Substitutions in a minibinder against a ChrR-like cupin

A tryptophan on a beta strand, with proline-bearing loops and an arginine nearby, marks this site on a ChrR-like cupin domain-containing protein from Actinomycetes. The binder is a helical miniprotein of 67 residues. Every structure and outcome here comes from computational prediction, with no experimental measurement behind it.

Target sequence: MAVRLDDVKDWIEVAIPGAEPPVRLSRLHSGADGASVSLVRFPPGWSRPVVGHYAAAEEFVVLHGSIVVGDRFGEGDYAYLPPRTLRAESSSETGALVLAWFSAAPVWHRGRPAERSPQLPVHRQGAGVLRQAAPEVPGAYEIGAPHPAGGLGADVLDPAARLWEWVPAGRAPTLDAAIVHLRTWA

Starting binder, the initial lead: SRFYRSLTEDQFLLVWAYYNLVLSDPTEGSPRMLEDTGRQIARSLTPDQLREFERHAEVARRARARR

Predicted starting complex, target first:
């Protein structure tokens, strides 16, 4: 069943490693190995002035406002940050609302990673396949017409309507939109 | 806020790990790992810090229960 993201009420205050002030977070779905999707509200003036990386991959879509994590991501932008992507100083001057995924438990490590991911970061808008499956991060992220979920289920997002739906494997989305974001889980 | 700013980096990372364990699907987690992390936090924090930690942890447990 689709969730109206504007109606989320189970916010918690969470401090992100190395960052201030805390964000507000609602965990929408969890998977194996600490994988997750969450709605996150960054307050104006949020800053992470340290350098480090997560062991897990992160993806996000900016629903409102903007955030700097290497590149500047504004409303409607999709970001993919492979596992162990080095994160320089990050910030959100005006604040942001994002829908964010971690591929596994988001273990934070200070400084440069010992190994780079063979994958490249993605900053995209518009339709198509935005991230293909890879050994480190199975599943894919695409923007297009809705279709039935694959073997491990999927998120379906209409960012303009702020509707999100978890779609179990073998089921079709019930969300009524011509174009959606569809992210398959592994 | 003031609680998080009072933590050392190591204490912060323990609290962050605990948070993510609490919010994870119970069928995917390890009760031992959650308990062990909680014990490490309890040994490391002052009584005032521990009260604030428990307040935050209770909010997270309630949010998980509403999912």
């Amino acid at each position: 069943m689709a969730v109206r993201l504007d109606d989320v009420k189970d916010w918690i205050e969470v401090a992100i490693p190395g960052a201030e002030p805390p964000v507000r977070l609602s965990r929408l779905h969890s998977g194996a190995d600490g994988a997750s999707v969450s709605l996150v509200r960054f307050p104006p003036g949020w800053s992470r002035p340290v350098v480090g990386h997560y062991a897990a991959a992160e993806e996000f879509v900016v629903l409102h406002g903007s955030i700097v994590v290497g590149d500047r991501f504004g409303e409607g932008d999709y970001a993919y940050l492979p596992p162990r992507t080095l994160r320089a100083e990050s910030s959100s001057e005006t604040g942001a609302l994002v829908l964010a995924w971690f591929s596994a438990a988001p273990v934070w490590h200070r400084g440069r990673p010992a190994e780079r991911s063979p994958q490249l970061p993605v900053h995209r808008q518009g339709a198509g396949v935005l991230r293909q499956a890879a050994p480190e991060v199975p599943g894919a992220y695409e923007i297009g017409a809705p279709h039935p979920a694959g073997g491990l289920g999927a998120d379906v997002l209409d960012p303009a309507a702020r509707l999100w739906e978890w779609v179990p494997a073998g089921r079709a989305p019930t969300l009524d939109a011509a174009i959606v974001h569809l992210r398959t889980w592994a | 806020s003031r609680f998080y700013r009072s933590l050392t980096e190591d204490q912060f990372l323990l609290v962050w790990a605990y948070y993510n364990l609490v919010l994870s699907d119970p069928t995917e987690g390890s009760p031992r790992m959650l308990e062990d992390t909680g014990r490490q936090i309890a040994r490391s924090l002052t009584p005032d810090q521990l009260r604030e930690f428990e307040r935050h942890a209770e909010v997270a447990r309630r949010a998980r229960a509403r999912r």

What does W16R do to a binder whose Trp16, in helix 2, lies against target Val14 through Pro17 and Pro106 and hydrogen-bonds to the Pro106 backbone? The predicted effect is strongly negative, and the starting design remains the current lead. The variant cannot be placed reliably, probably because a charged, flexible arginine is a poor replacement for a broad ring on this nonpolar patch.

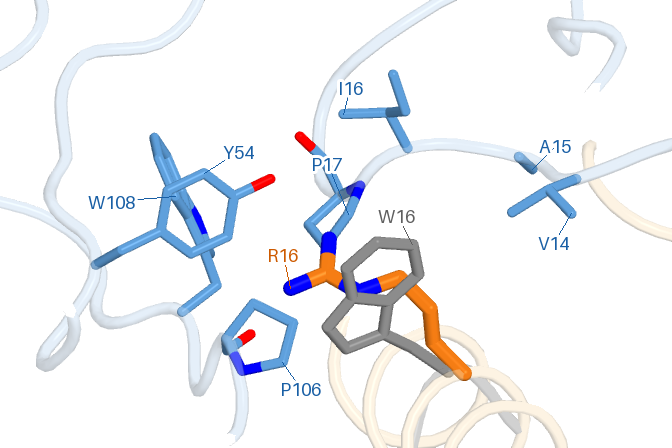
W16R laid onto the earlier pose near target Val14, Pro17 and Pro106, with the old side chain gray, the new one orange and target residues blue. Here and below, any dashes link polar atoms that lie close in one sampled model; some don't hold up in repeat predictions, and the text doesn't count them.

Binder Leu23, in helix 2, touches target Ile12 and Arg27 and makes a backbone hydrogen bond to Ser30, while binder loop residue Glu28 meets target Gly31 and Ala32. How do L23W and E28H fare together? They score far below the current lead and are dropped. No dependable complex emerges. Tryptophan may be too bulky here, but neither substitution is tested alone.

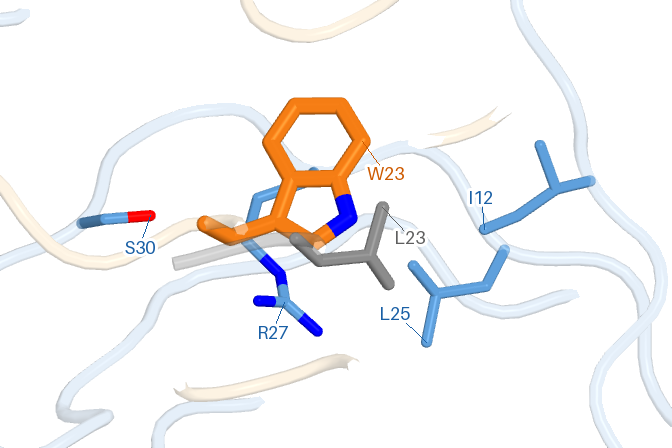
L23W beside target Ile12, Leu25, Arg27 and Ser30.

What follows from Y4V with L13W, when binder Tyr4 in helix 1 rests on target Ala15 and Pro22, and binder Leu13 in helix 2 on target Pro17 and Trp108? Predicted affinity decreases sharply, so neither is kept. The binder's position becomes uncertain. Lost aromatic packing at position 4, crowding at 13, or both could be responsible.

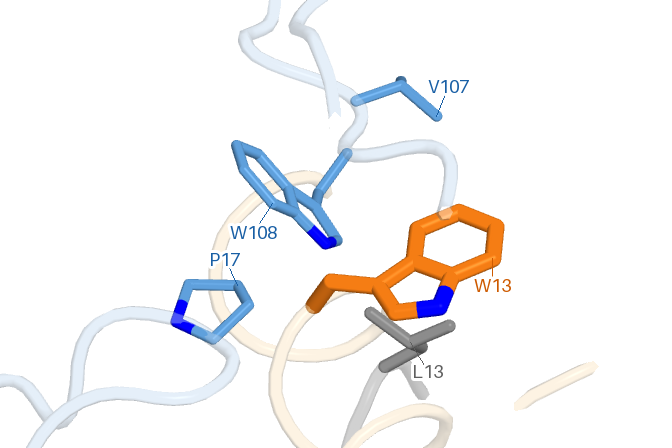
L13W beside target Pro17, Val107 and Trp108.

How does L23Y alone compare, replacing the leucine that contacts target Ile12, Arg27 and Ser30? It ranks far worse and is set aside, with no trustworthy binding arrangement. Together with the tryptophan variant, this suggests that the spot accommodates a branched aliphatic side chain more readily than a large ring.

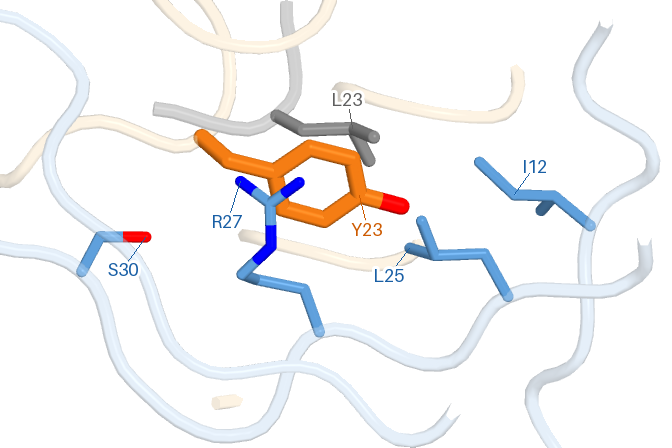
L23Y beside target Ile12, Leu25, Arg27 and Ser30.

What happens when E28Q removes the charge from the binder loop residue lying against target Gly31 and Ala32? The substitution is predicted to improve binding, and this variant becomes the current lead. Gln28 retains the Gly31 contact, while binder Arg67 now touches target Leu28 and hydrogen-bonds to its backbone. These distant gains may contribute, as the local contacts offer no clear explanation.

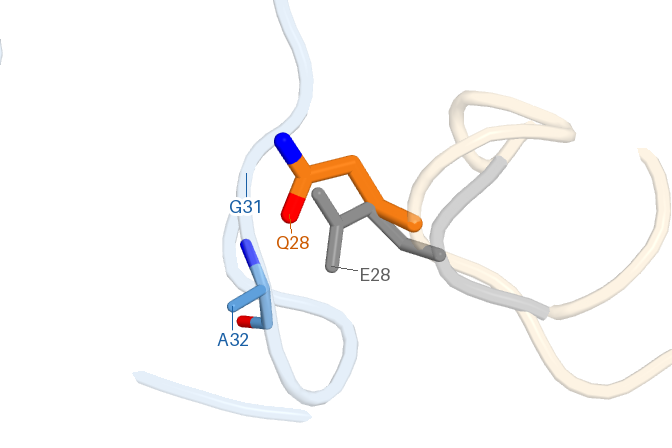
E28Q beside target Gly31 and Ala32.

What is the effect of Y4F, which takes the hydroxyl off the binder ring resting on target Ala15 and Pro22? The variant scores far below the current lead and is discarded. Its placement is unreliable. Since phenylalanine keeps the ring, the hydroxyl presumably matters, although those two packing contacts do not show why.

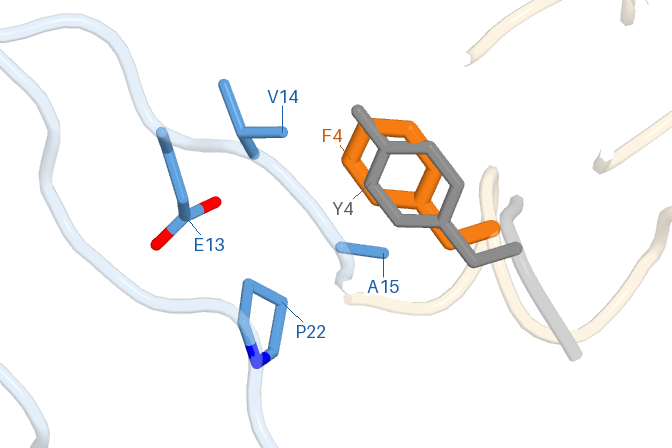
Y4F beside target Glu13, Val14, Ala15 and Pro22.

Binder loop residue Asp25 only grazes target Ser30, so how does D25L rank? It ranks worse, leaving the current lead in place. Leu25 finds no lasting partner on the target. Binder Gln28 gains contact with target Asp33, but binder Arg67 loses its packing against target Arg27. The aspartate may help shape the loop or simply suit an exposed position.

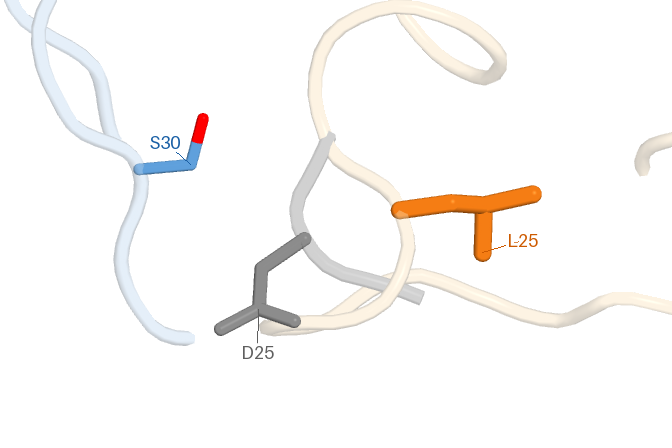
D25L near target Ser30.

Binder Ala63, in helix 4, sits against target Asp10. What does A63R bring? Its predicted effect is strongly negative, and alanine stays. No well-defined complex results, despite the opposite charges of arginine and aspartate. There may be too little room for a long side chain.

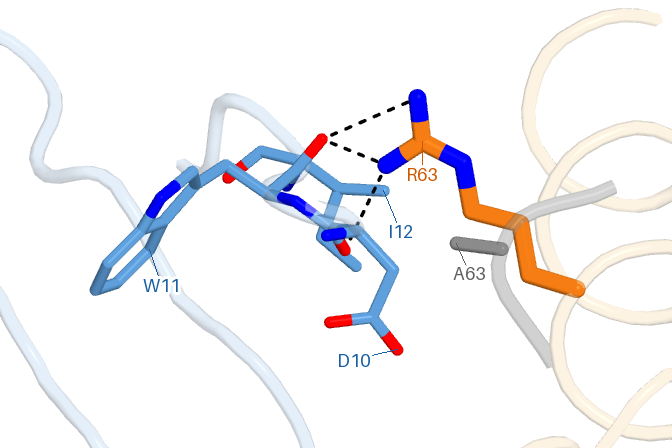
A63R beside target Asp10, Trp11 and Ile12.

And what of A63N, which puts a neutral amide in place of the same alanine next to target Asp10? Predicted affinity decreases, though less than with arginine, and the current lead stands. Asn63 contacts target Ile12 instead, and binder Arg67 loses its hydrogen bond to the target Leu28 backbone. Both results fit a close approach of helix 4 that favors a small residue.

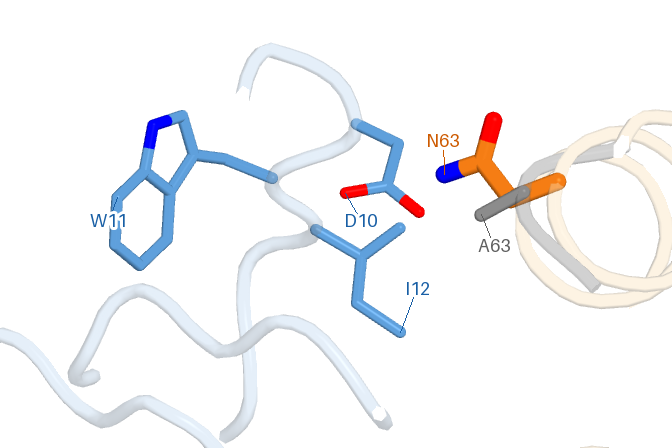
A63N beside target Asp10, Trp11 and Ile12.

In helix 2, binder Leu13 touches target Pro17 and Trp108, while binder Ala17 has no consistent target contact. What happens when L13A and A17L exchange their side chains? Predicted affinity increases greatly, and both substitutions join the current lead.

Ala13 still meets target Trp108, and Leu17 covers target Ala105, Pro106 and Val107. Binder Asp10 gains a salt bridge to target Arg110, and binder Trp16 and Tyr19 reach target Phe102 and Val14, respectively. Trp16 gives up target Ala15, and the hydrogen bonds from binder Leu23 to target Ser30 and from binder Arg67 to target Leu28 disappear. Moving the bulk one helical turn plausibly fits the nonpolar surface better, though neither substitution can be credited separately.

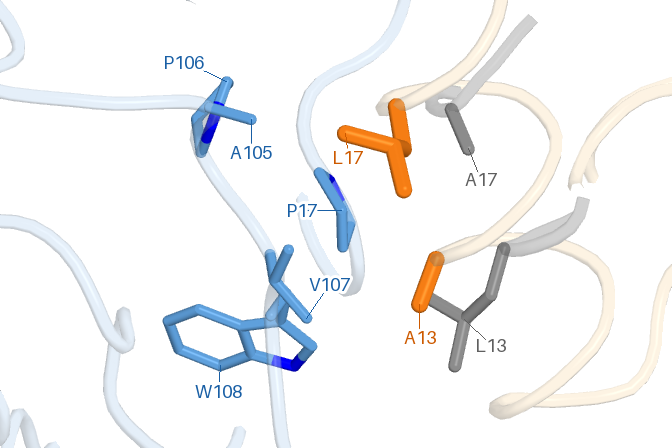
L13A and A17L among target Pro17, Ala105, Pro106, Val107 and Trp108.

What does Q28E do now, restoring the charge where binder Gln28 touches target Gly31? Predicted affinity is essentially unchanged, and the current lead keeps glutamine. Glu28 makes the same contact. The earlier advantage of glutamine therefore seems to depend on the rest of the interface.

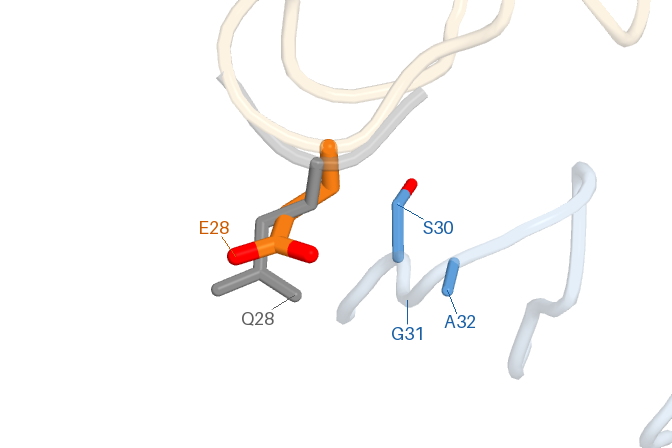
Q28E beside target Ser30, Gly31 and Ala32.

Binder Glu9 lies against target Arg110 in a salt bridge, and binder Leu21 just brushes target Gly34 and Ala105. How does a variant with E9Y and L21Q, both in helix 2, perform? The pair is predicted to impair binding severely and is not retained. The binder has no convincing placement. Losing the charge pair is a plausible cause, but Leu21 might also support the binder's own fold.

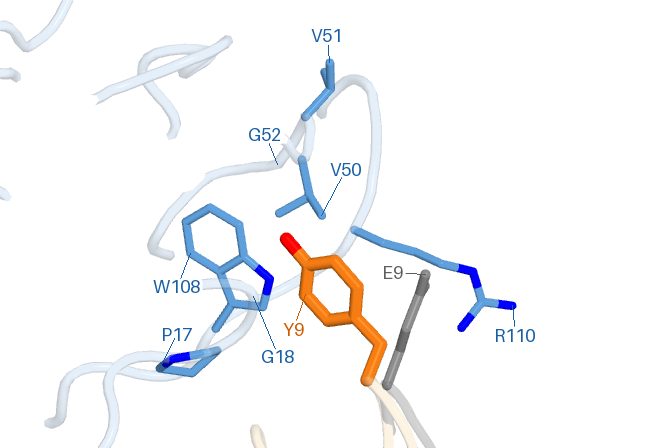
E9Y laid onto the earlier pose near target Gly18, Val50, Trp108 and Arg110.

Binder Ala13 meets target Trp108, while binder Trp16 spans target Val14, Ile16, Pro17, Tyr54, Phe102 and Pro106, hydrogen-bonding to the Pro106 backbone. Where do A13L and W16L together rank? They score far below the current lead and are dropped, with a pose too uncertain to interpret. Leucine at 13 is tolerated in earlier leads, so suspicion falls on losing the tryptophan, although Leu13 could also crowd the newer Leu17.

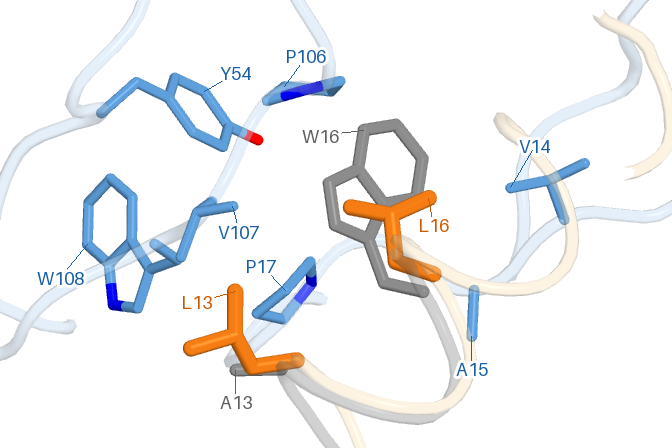
W16L and A13L among target Val14, Pro17, Tyr54, Pro106 and Trp108.

What changes with Y19L, at a helix 2 tyrosine that leans on target Val14? The predicted effect is about neutral, and Tyr19 is retained. Leu19 also reaches Val14, suggesting that either side chain supplies enough nonpolar surface for this contact.

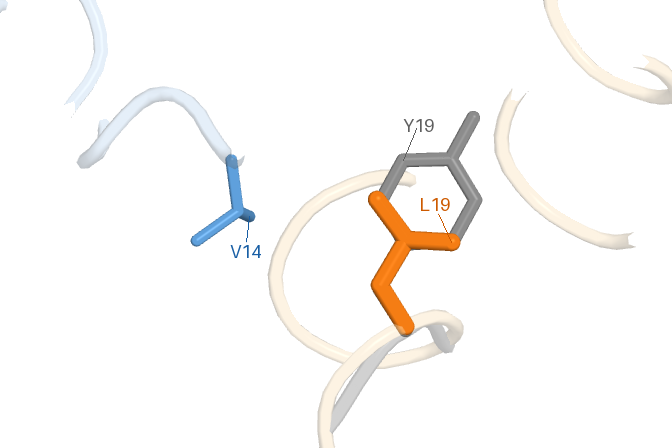
Y19L beside target Val14.

Binder Phe12, in helix 2, covers target Ala15, Ile16 and Pro17. How does F12T fare? It ranks better and becomes the current lead. Thr12 keeps the Ala15 and Pro17 contacts, while binder Tyr4 gains packing against target Glu13 and Val14 and a hydrogen bond to the Glu13 backbone. Binder Tyr19 and Val59 lose touch with target Val14 and Ile12, respectively. The smaller residue may let helix 1 settle closer to the target strand.

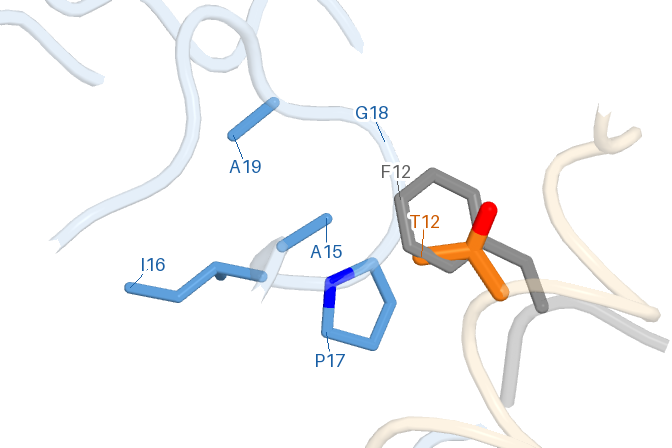
F12T beside target Ala15, Ile16, Pro17, Gly18 and Ala19.

The best design overall carries F12T, L13A, A17L and E28Q. It scores far above the start and has a confidently predicted interface.

Final sequence: SRFYRSLTEDQTALVWLYYNLVLSDPTQGSPRMLEDTGRQIARSLTPDQLREFERHAEVARRARARR

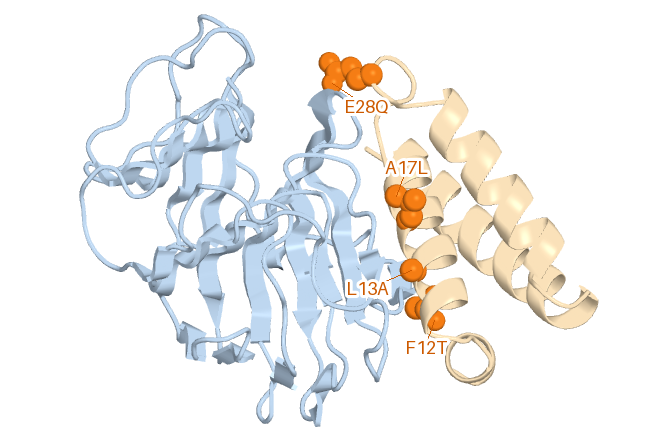
The final complex, with the target pale blue, the binder pale orange and the side chains changed by F12T, L13A, A17L and E28Q as orange spheres.

The predictions favor a binder that lays helix 2 across the target's nonpolar, proline-rich surface. Binder Trp16 is central, supplying a broad ring and a hydrogen bond to the target Pro106 backbone. Around it they favor a compact threonine at 12, alanine at 13 paired with leucine at 17, and leucine at 23 against target Ile12 and Arg27. Polar contacts border this core: binder Tyr4 bonds to the target Glu13 backbone, binder Asn20 to target Arg27, and binder Arg67 to target Asp10, while the binder's acidic Glu9 and Asp10 face target Arg110.

Binder positions 19 and 28 allow some latitude. The predictions disfavor large rings at 23, larger residues at 63, leucine at loop position 25, removal of the Tyr4 hydroxyl and replacement of Trp16.